Q: What is the starting design, and how does it sit on its target?
The target, a bacterial HU family DNA-binding protein: MNKGELTEALADKADLTMKDAREIVSCLFDTDPKTGIISRELIRGKKVQITGFGTFEPRKRKRRKGRNPQTGMVIDIPASKVPAFSAGKALKDRVNKR
The starting minibinder: SNIRKKLEKALSELEEQEEEIEEQMEDEDDEEDKEMLRTMLRLVRILKRIVRRVMQSDDPEPADIILQLVIMIKDFMRQVLRRMRREQRHS

Here is the predicted structure of the unmutated complex.
Amino acid sequence: MNKGELTEALADKADLTMKDAREIVSCLFDTDPKTGIISRELIRGKKVQITGFGTFEPRKRKRRKGRNPQTGMVIDIPASKVPAFSAGKALKDRVNKR
Amino acid sequence: SNIRKKLEKALSELEEQEEEIEEQMEDEDDEEDKEMLRTMLRLVRILKRIVRRVMQSDDPEPADIILQLVIMIKDFMRQVLRRMRREQRHS
């Protein structure tokens, strides 16, 4: 299921126009931080907790050393941030029962 | 339970949240946070329109789904507003 199909499912289940469903989904999940609230919070280093479902959060990967395979020289691999999702207990339990 | 009473409460809470967002926009100097507040304001206004339309409908099934959606989104936006207020006081 992609974002467009999620929008259609929301519109169908909640009896919304496609326009309204699209705006809701876009405001939540658009990756453009001018539009997507979750994306903007993650870019700012903050968590987004959705009770009963899970938490979106940025996670840091540590800076480390490696070697250039062509020269053998030690290289510096910079720290990075990745967005992550942690499922809540209620969601995990439901998925396990199915 | 009385789904119409719950929808009326949700609408009232969305109206309060809309006022909070508008007040914070007046005080906010950070252009990026202003854009976030504009997005949240647009979302609140969409949710208000949807709740009003569902309250006029005879079909209770979409009403329950909309109520659950509104509660989730309202709570999520409250988290964001609290973050912005805390950072504004420390900026």
């Amino acid at each position: 299921m992609n974002k467009g199909e999620l929008t259609e499912a929301l519109a169908d289940k909640a009896d919304l126009t496609m326009k309204d469903a699209r705006e809701i989904v876009s405001c939540l999940f658009d990756t453009d931080p001018k539009t997507g609230i979750i994306s903007r919070e993650l870019i700012r280093g903050k968590k987004v907790q959705i009770t009963g479902f899970g938490t979106f959060e940025p996670r840091k990967r540590k800076r480390r050393k490696g070697r250039n395979p062509q020269t053998g020289m030690v290289i510096d691999i910079p720290a990075s941030k990745v967005p992550a999702f942690s499922a809540g207990k209620a969601l995990k339990d439901r998925v396990n029962k199915r | 339970s009385n789904i119409r009473k719950k929808l009326e409460k949700a609408l009232s809470e969305l109206e309060e949240q809309e006022e909070e967002i508008e007040e914070q926009m007046e005080d906010e100097d950070d252009e990026e946070d202003k854009e976030m507040l504009r997005t949240m304001l647009r979302l609140v206004r969409i949710l208000k329109r949807i709740v009003r339309r569902v309250m006029q409908s005879d079909d209770p099934e979409p009403a329950d789904i909309i109520l659950q959606l509104v509660i989730m989104i309202k709570d999520f936006m409250r988290q964001v507003l609290r973050r912005m207020r805390r950072e504004q006081r420390h900026s």

A: Every structure and outcome here is computed, and none is measured in an assay. The binder's second helix runs past the target's Asp20, Ile24, Cys27, Ile37 and Arg40. Its third stretches from the target's Ala14 across Leu28, Val48 and Ile50 to Glu41. The middle of the interface is hydrophobic, with salt bridges around it. Each variant is built on and compared with the incumbent, the best design so far.

Q: Binder Asp33 forms a salt bridge with target Arg44, and binder Arg49 with target Asp20. What do D33E and R49H do?

A: Predicted binding is essentially unchanged, so the starting design stays. The longer Glu33 reaches target Arg40 as well as Arg44, while His49 only grazes Asp20 and binder Glu32 loses its bridge to Arg40. These shifts may cancel.

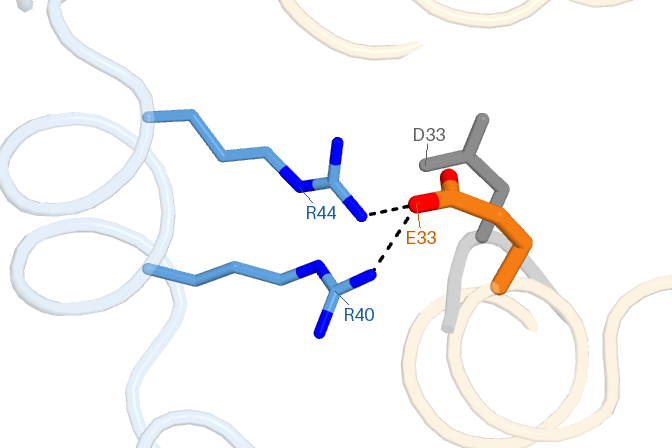
D33E beside target Arg40 and Arg44, with the old side chain gray, the new one orange and target residues blue. Throughout, dashed lines are the polar contacts of just the one model drawn; the text counts only contacts that most of the models share.

Q: What about E32P with I50V? Binder Glu32 pairs with target Arg40, and Ile50 rests on target Leu16.

A: There is no clear predicted gain or loss. Pro32 lies against Arg40 without a salt bridge, and the smaller Val50 still reaches Leu16. That charge pair appears dispensable.

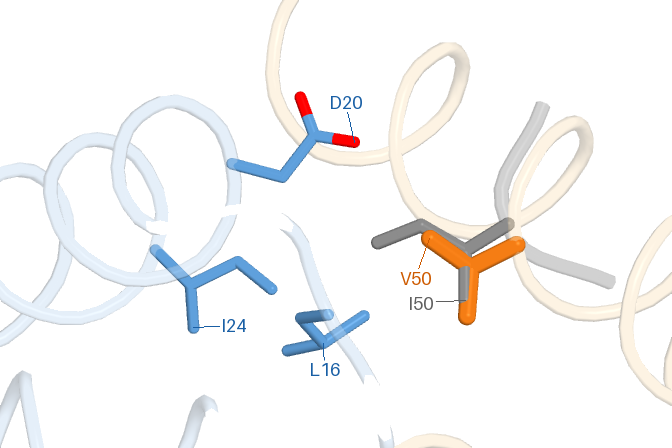
I50V with target Leu16, Asp20 and Ile24.

Q: Binder Ile73 touches target Leu28, while Arg83 bridges to target Glu41 and lies along Lys46, near the like-charged Arg44. How do I73P and R83K fare?

A: They are predicted to destabilize the complex and are dropped. Pro73 still meets Leu28, and Lys83 keeps the bridge, but contacts with target Ala14 and Asp15 loosen. Proline cannot donate a backbone hydrogen bond and may distort the helix, though the lysine could also contribute.

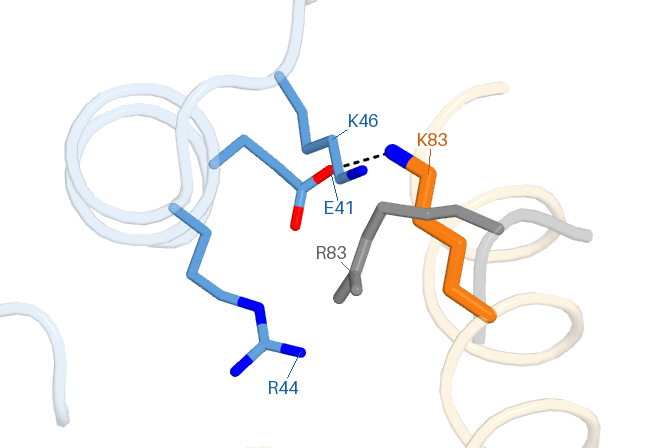
R83K with target Glu41, Arg44 and Lys46.

Q: Binder Leu69 only brushes target Leu10 and Ile24. What if L69F comes with R83Y, replacing the partner of target Glu41?

A: The result is a predicted loss. Phe69 packs against target Ile24, but Tyr83 retains only the contact with target Lys46. Losing the Glu41 bridge is one plausible cost, and crowding by the phenylalanine another.

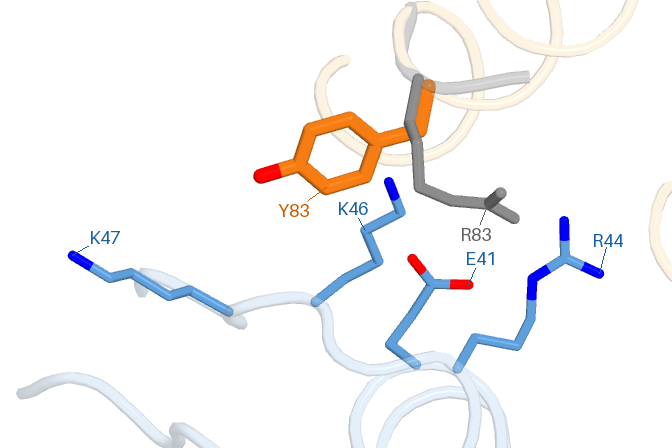
R83Y with target Glu41, Arg44, Lys46 and Lys47.

Q: And P62K with L69E? Binder Pro62 sits on target Asp15, and Leu69 faces the hydrophobic middle.

A: Predicted binding is reduced. Neither new side chain makes more than glancing contact, and binder Ile65 leaves target Lys13 and Ala14. A carboxylate probably suits such nonpolar surroundings poorly, and Lys62 finds no salt bridge to compensate.

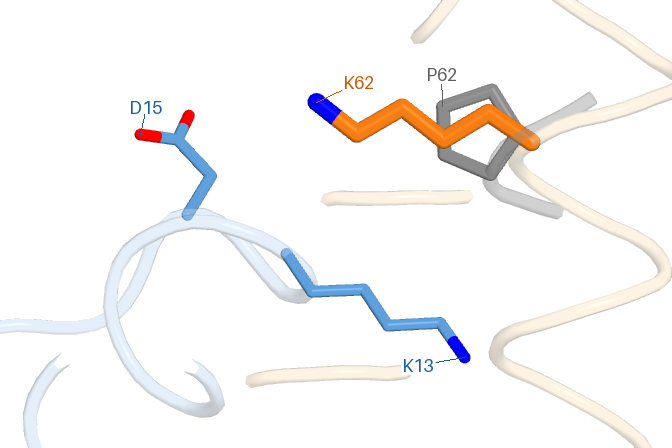
P62K near target Lys13 and Asp15, with the old binder laid onto the new pose.

Q: E32N and R49K alter the binder's bridges to target Arg40 and Asp20. What follows?

A: Predicted binding holds about level, and the incumbent stays. Asn32 hydrogen-bonds to Arg40 through its own backbone, and Lys49 preserves the Asp20 bridge. Either basic side chain seems adequate at 49.

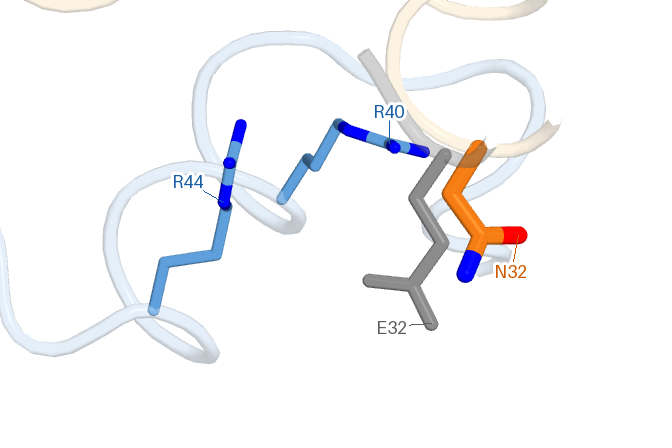
E32N with target Arg40 and Arg44.

Q: Binder Arg42 hardly reaches target Cys27, while Leu43 lies on target Ile24 and Cys27. What comes of R42Y and L43I?

A: Together they give a predicted loss. Both new residues touch target Glu23, and Ile43 keeps Cys27 but gives up Ile24. Isoleucine branches closer to the backbone and may fill this spot less well, while tyrosine removes a positive charge near Glu23.

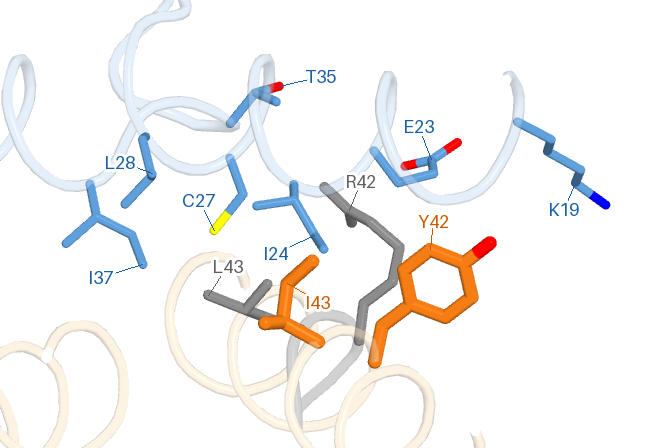
L43I and R42Y amid target Glu23, Ile24, Cys27 and their neighbors.

Q: Binder Glu35 and Asp75 merely skim target Lys34 and Thr51, respectively. Do E35Y and D75N matter?

A: They leave predicted binding much as it was and are not kept. Tyr35 leans on Lys34, Asn75 has no lasting partner, and binder Ile73 slips off target Leu28. An added contact at the rim need not yield a net benefit.

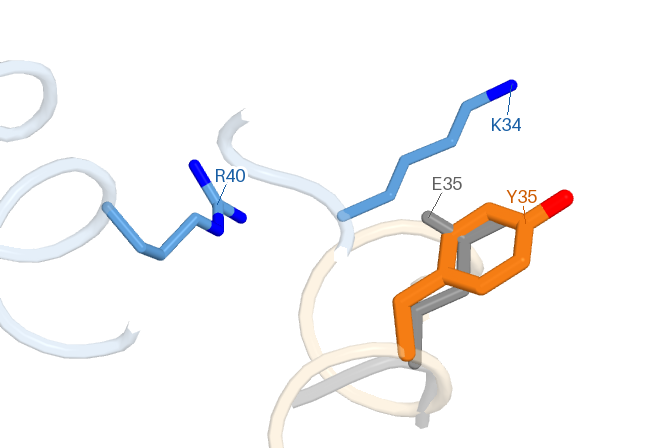
E35Y with target Lys34 and Arg40.

Q: How about I65V and F76W? Binder Ile65 covers target Lys13 and Ala14, and Phe76 nestles among target Leu28, Ile37, Ile38 and Val48.

A: This variant is predicted to destabilize the complex. Val65 keeps both contacts, whereas Trp76 loses Ile37. The larger ring may fit that hydrophobic patch awkwardly, though the two substitutions are not separated.

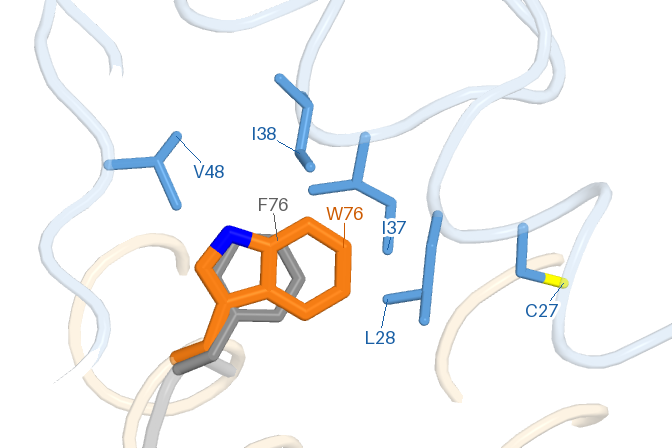
F76W among target Leu28, Ile37, Ile38 and Val48.

Q: Binder Met72 rests on target Ile50. What happens when M72F joins R49Q, at the bridge to target Asp20?

A: Predicted binding is reduced. Gln49 finds no stable partner. Phe72 still meets the target's Ile50, but binder contacts with target Ala14, Ile24 and Leu28 disappear. Since His49 also gives up the bridge without an overall penalty, disruption by the rigid ring is a reasonable suspect.

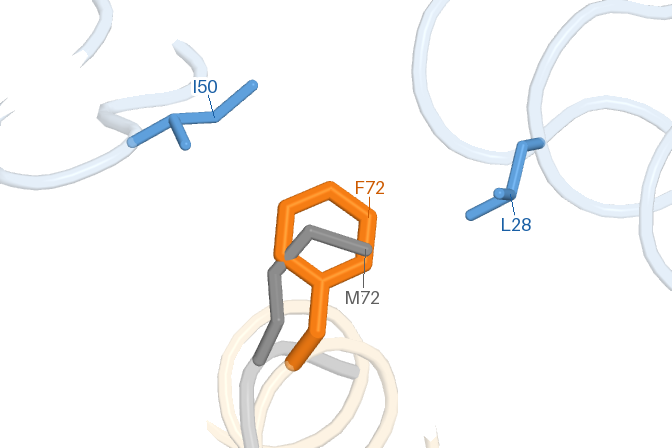
M72F with target Leu28 and Ile50.

Q: What of E35R and I73W, where binder Glu35 grazes target Lys34 and Ile73 contacts target Leu28?

A: It is a predicted loss, and the binder's placement is too uncertain to read contacts from. Tryptophan might be too bulky at 73, or Arg35 might repel Lys34, but both ideas are conjecture.

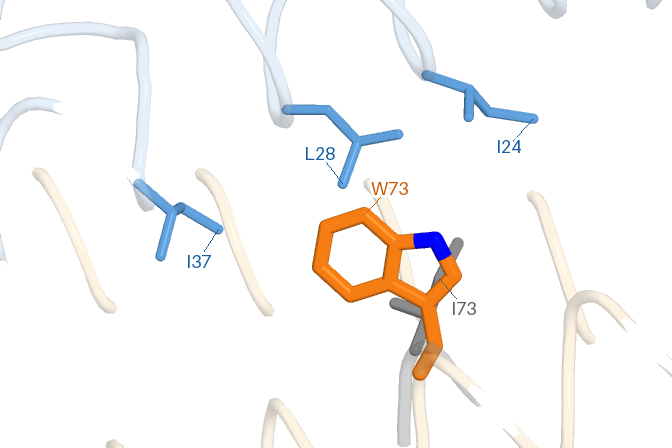
I73W with target Ile24, Leu28 and Ile37.

Q: Binder Arg49 pairs with target Asp20, and Arg53 hovers near target Asp15, Leu16 and Asp20. How do R49Y and R53Y compare?

A: Predicted binding falls below the incumbent's. Tyr49 scarcely meets Asp20, and Tyr53 holds no consistent contact. Removing two positive charges beside an acidic patch likely costs attraction that the rings do not replace.

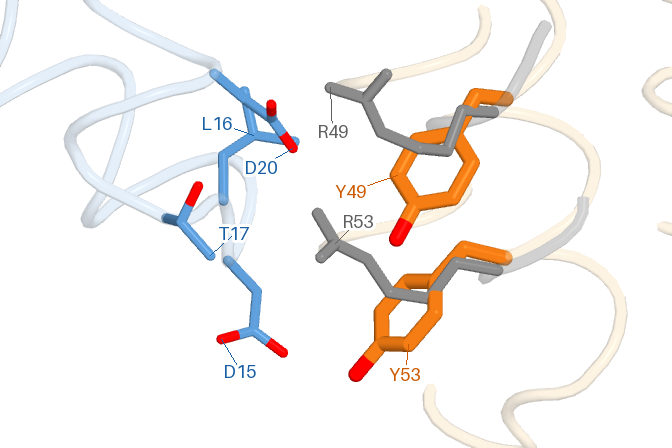
R53Y and R49Y near target Asp15, Leu16, Thr17 and Asp20.

Q: Consider M40Y and R42W. Binder Met40 lies on target Ile37, and Arg42 is just within reach of target Cys27.

A: The pair is predicted to destabilize the complex. Tyr40 keeps Ile37, and Trp42 covers target Glu23 and Cys27. However, binder Thr39 leaves Cys27, and Gln79 loses its hydrogen bond to the backbone of target Gln49. The added bulk may displace existing contacts.

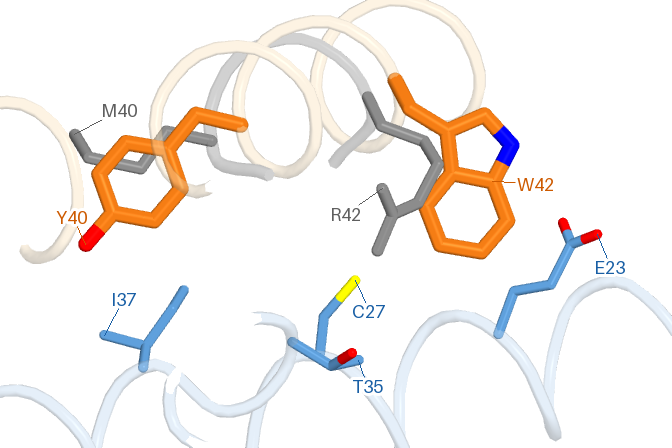
R42W and M40Y with target Glu23, Cys27, Thr35 and Ile37.

Q: Binder Thr39 touches target Cys27 and Ile37 and hydrogen-bonds to the backbone of target Lys34. What does T39Q do alongside R49K, opposite target Asp20?

A: Predicted binding is about the same, so the starting design remains the incumbent. Gln39 keeps the hydrogen bond and moves its packing to target Lys34 and Thr35, while Lys49 again bridges to Asp20. Preserving those polar links may be enough.

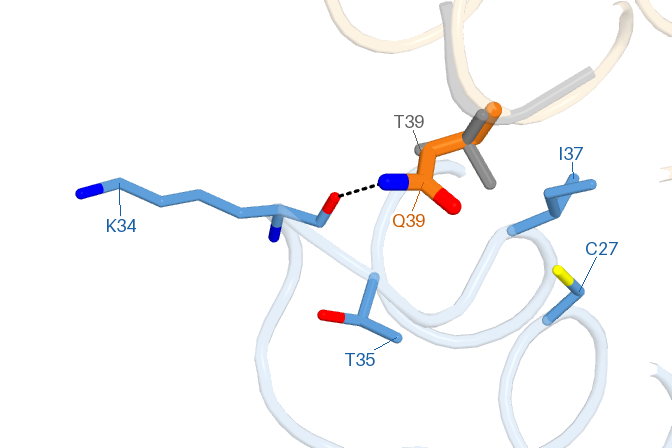
T39Q with target Cys27, Lys34, Thr35 and Ile37.

Q: Binder Met36 lies against target Ile37 and Arg40, and Ile65 against target Lys13 and Ala14. What about M36Q with I65V?

A: Predicted binding is improved, and this variant becomes the incumbent. Gln36 stays against Arg40 and adds a hydrogen bond to target Glu41, while Val65 keeps the old contacts. An amide plausibly suits this charged rim better than methionine. Val65 also appears in a losing variant, which points toward Gln36 without isolating it.

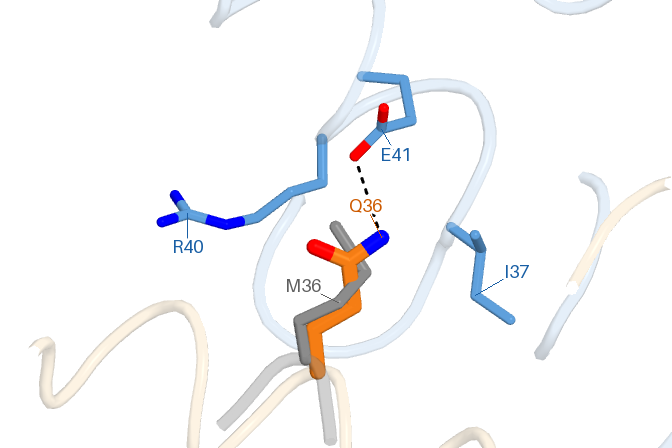
M36Q with target Ile37, Arg40 and Glu41.

Q: On that background, what do I46L and F76I do? Binder Ile46 contacts target Asp20, Glu23 and Ile24, and Phe76 sits among target Leu28, Ile37, Ile38 and Val48.

A: They bring a large predicted gain, and both are carried forward. Leu46 keeps the same partners. Ile76 settles on the target's Val48 and Ile50, and binder Leu69 now packs against Ile24. A smaller side chain at 76 may let the helix seat better, consistent with the loss seen with tryptophan. Leucine's greater preference for helices could also help.

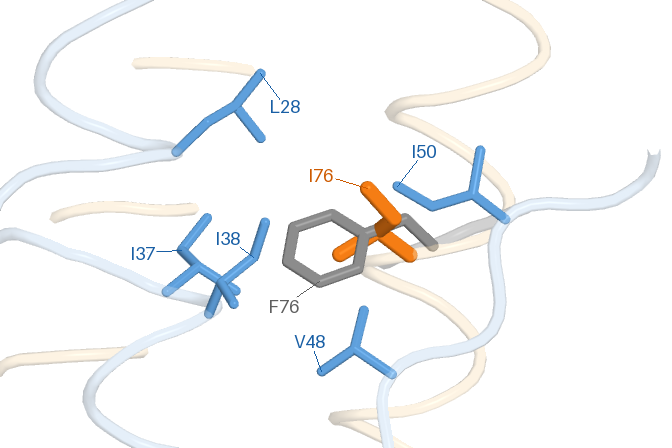
F76I with target Leu28, Ile37, Ile38, Val48 and Ile50.

Q: Binder Glu32 lies along target Arg40 and bridges to it, while Glu35 skims target Lys34. What is the effect of E32I and E35A?

A: They are predicted to stabilize the complex, giving a new incumbent. Ile32 spreads over target Pro33, Lys34 and Arg40, and Ala35 tucks against Lys34. Binder Gln36 trades Glu41 for hydrogen bonds to the backbone of target Pro33 and Gly36. A closer fit to this loop seems to outweigh the lost salt bridges, including those from binder Asp30 and Asp33 to target Arg44.

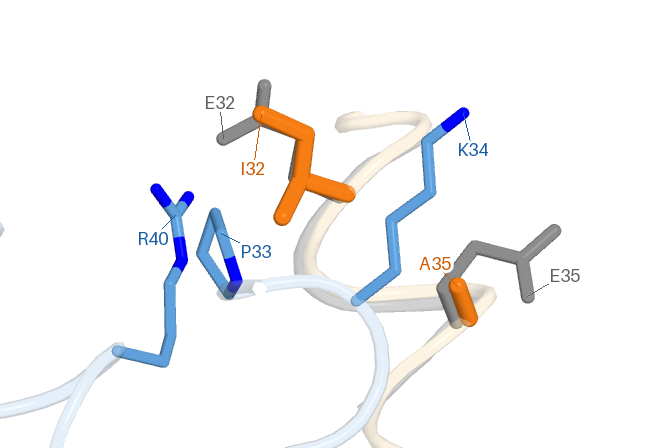
E32I and E35A with target Pro33, Lys34 and Arg40.

Q: Binder Gln36 bonds to that loop and touches target Ile37 and Arg40, and Val80 rests on target Glu41. What happens with Q36E and V80L?

A: The predicted loss is large, and the incumbent stands. Glu36 forfeits both backbone hydrogen bonds and sits near the like-charged Glu41, while binder Ile32 leaves Pro33 and Lys34. Glutamate lacks glutamine's donor group, which probably explains much of this. Leu80 adds contact with Ile37, but its own effect is unknown.

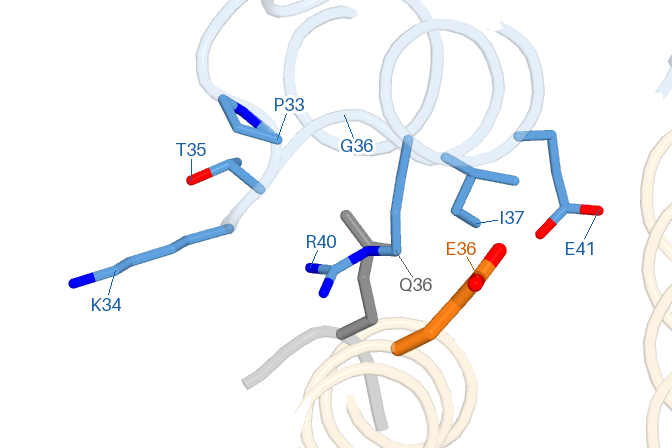
Q36E with the target's Pro33 to Gly36 loop, Ile37, Arg40 and Glu41.

Q: Which design comes out best overall?

A: The one carrying E32I, E35A, M36Q, I46L, I65V and F76I. Its predicted binding is greatly improved over the start, and its interface is modelled with confidence.
Its sequence: SNIRKKLEKALSELEEQEEEIEEQMEDEDDEIDKAQLRTMLRLVRLLKRIVRRVMQSDDPEPADVILQLVIMIKDIMRQVLRRMRREQRHS

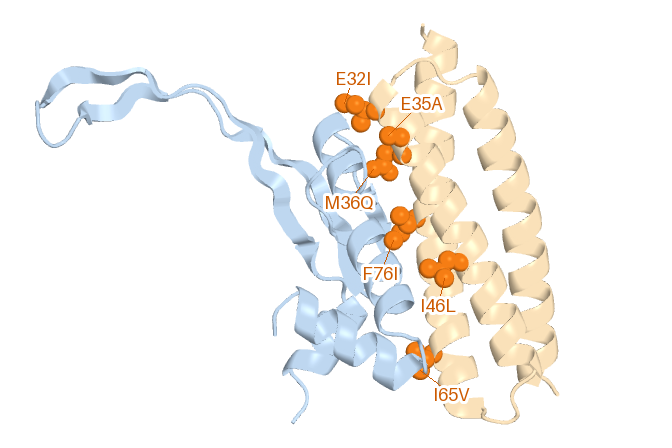
The whole final complex, with the target pale blue, the binder pale orange and side chains that differ from the start as orange spheres.

Q: What does this target want from a binder?

A: The predictions favor a largely aliphatic core: binder Leu43, Leu46 and Leu69 around target Ile24, Met40 on Ile37, Ile73 on Leu28, and Met72 and Ile76 on the target's Val48 and Ile50 strand. Binder Ile50, Val65 and Ile66 cover the target's Lys13 to Leu16 stretch.

At the target's Pro33 to Gly36 loop, they favor nonpolar Ile32 and Ala35, with neutral hydrogen-bonding side chains at 36 and 39. Around the edges, they favor keeping basic residues at 42, 49, 53 and 83, facing target Glu23, Asp20, Asp15 and Glu41, although not every salt bridge is needed.

They disfavor large aromatics in the core, proline in the middle of the third helix, and acidic residues at 36 or 69. Because the substitutions all come in pairs, each preference for a single position remains an inference.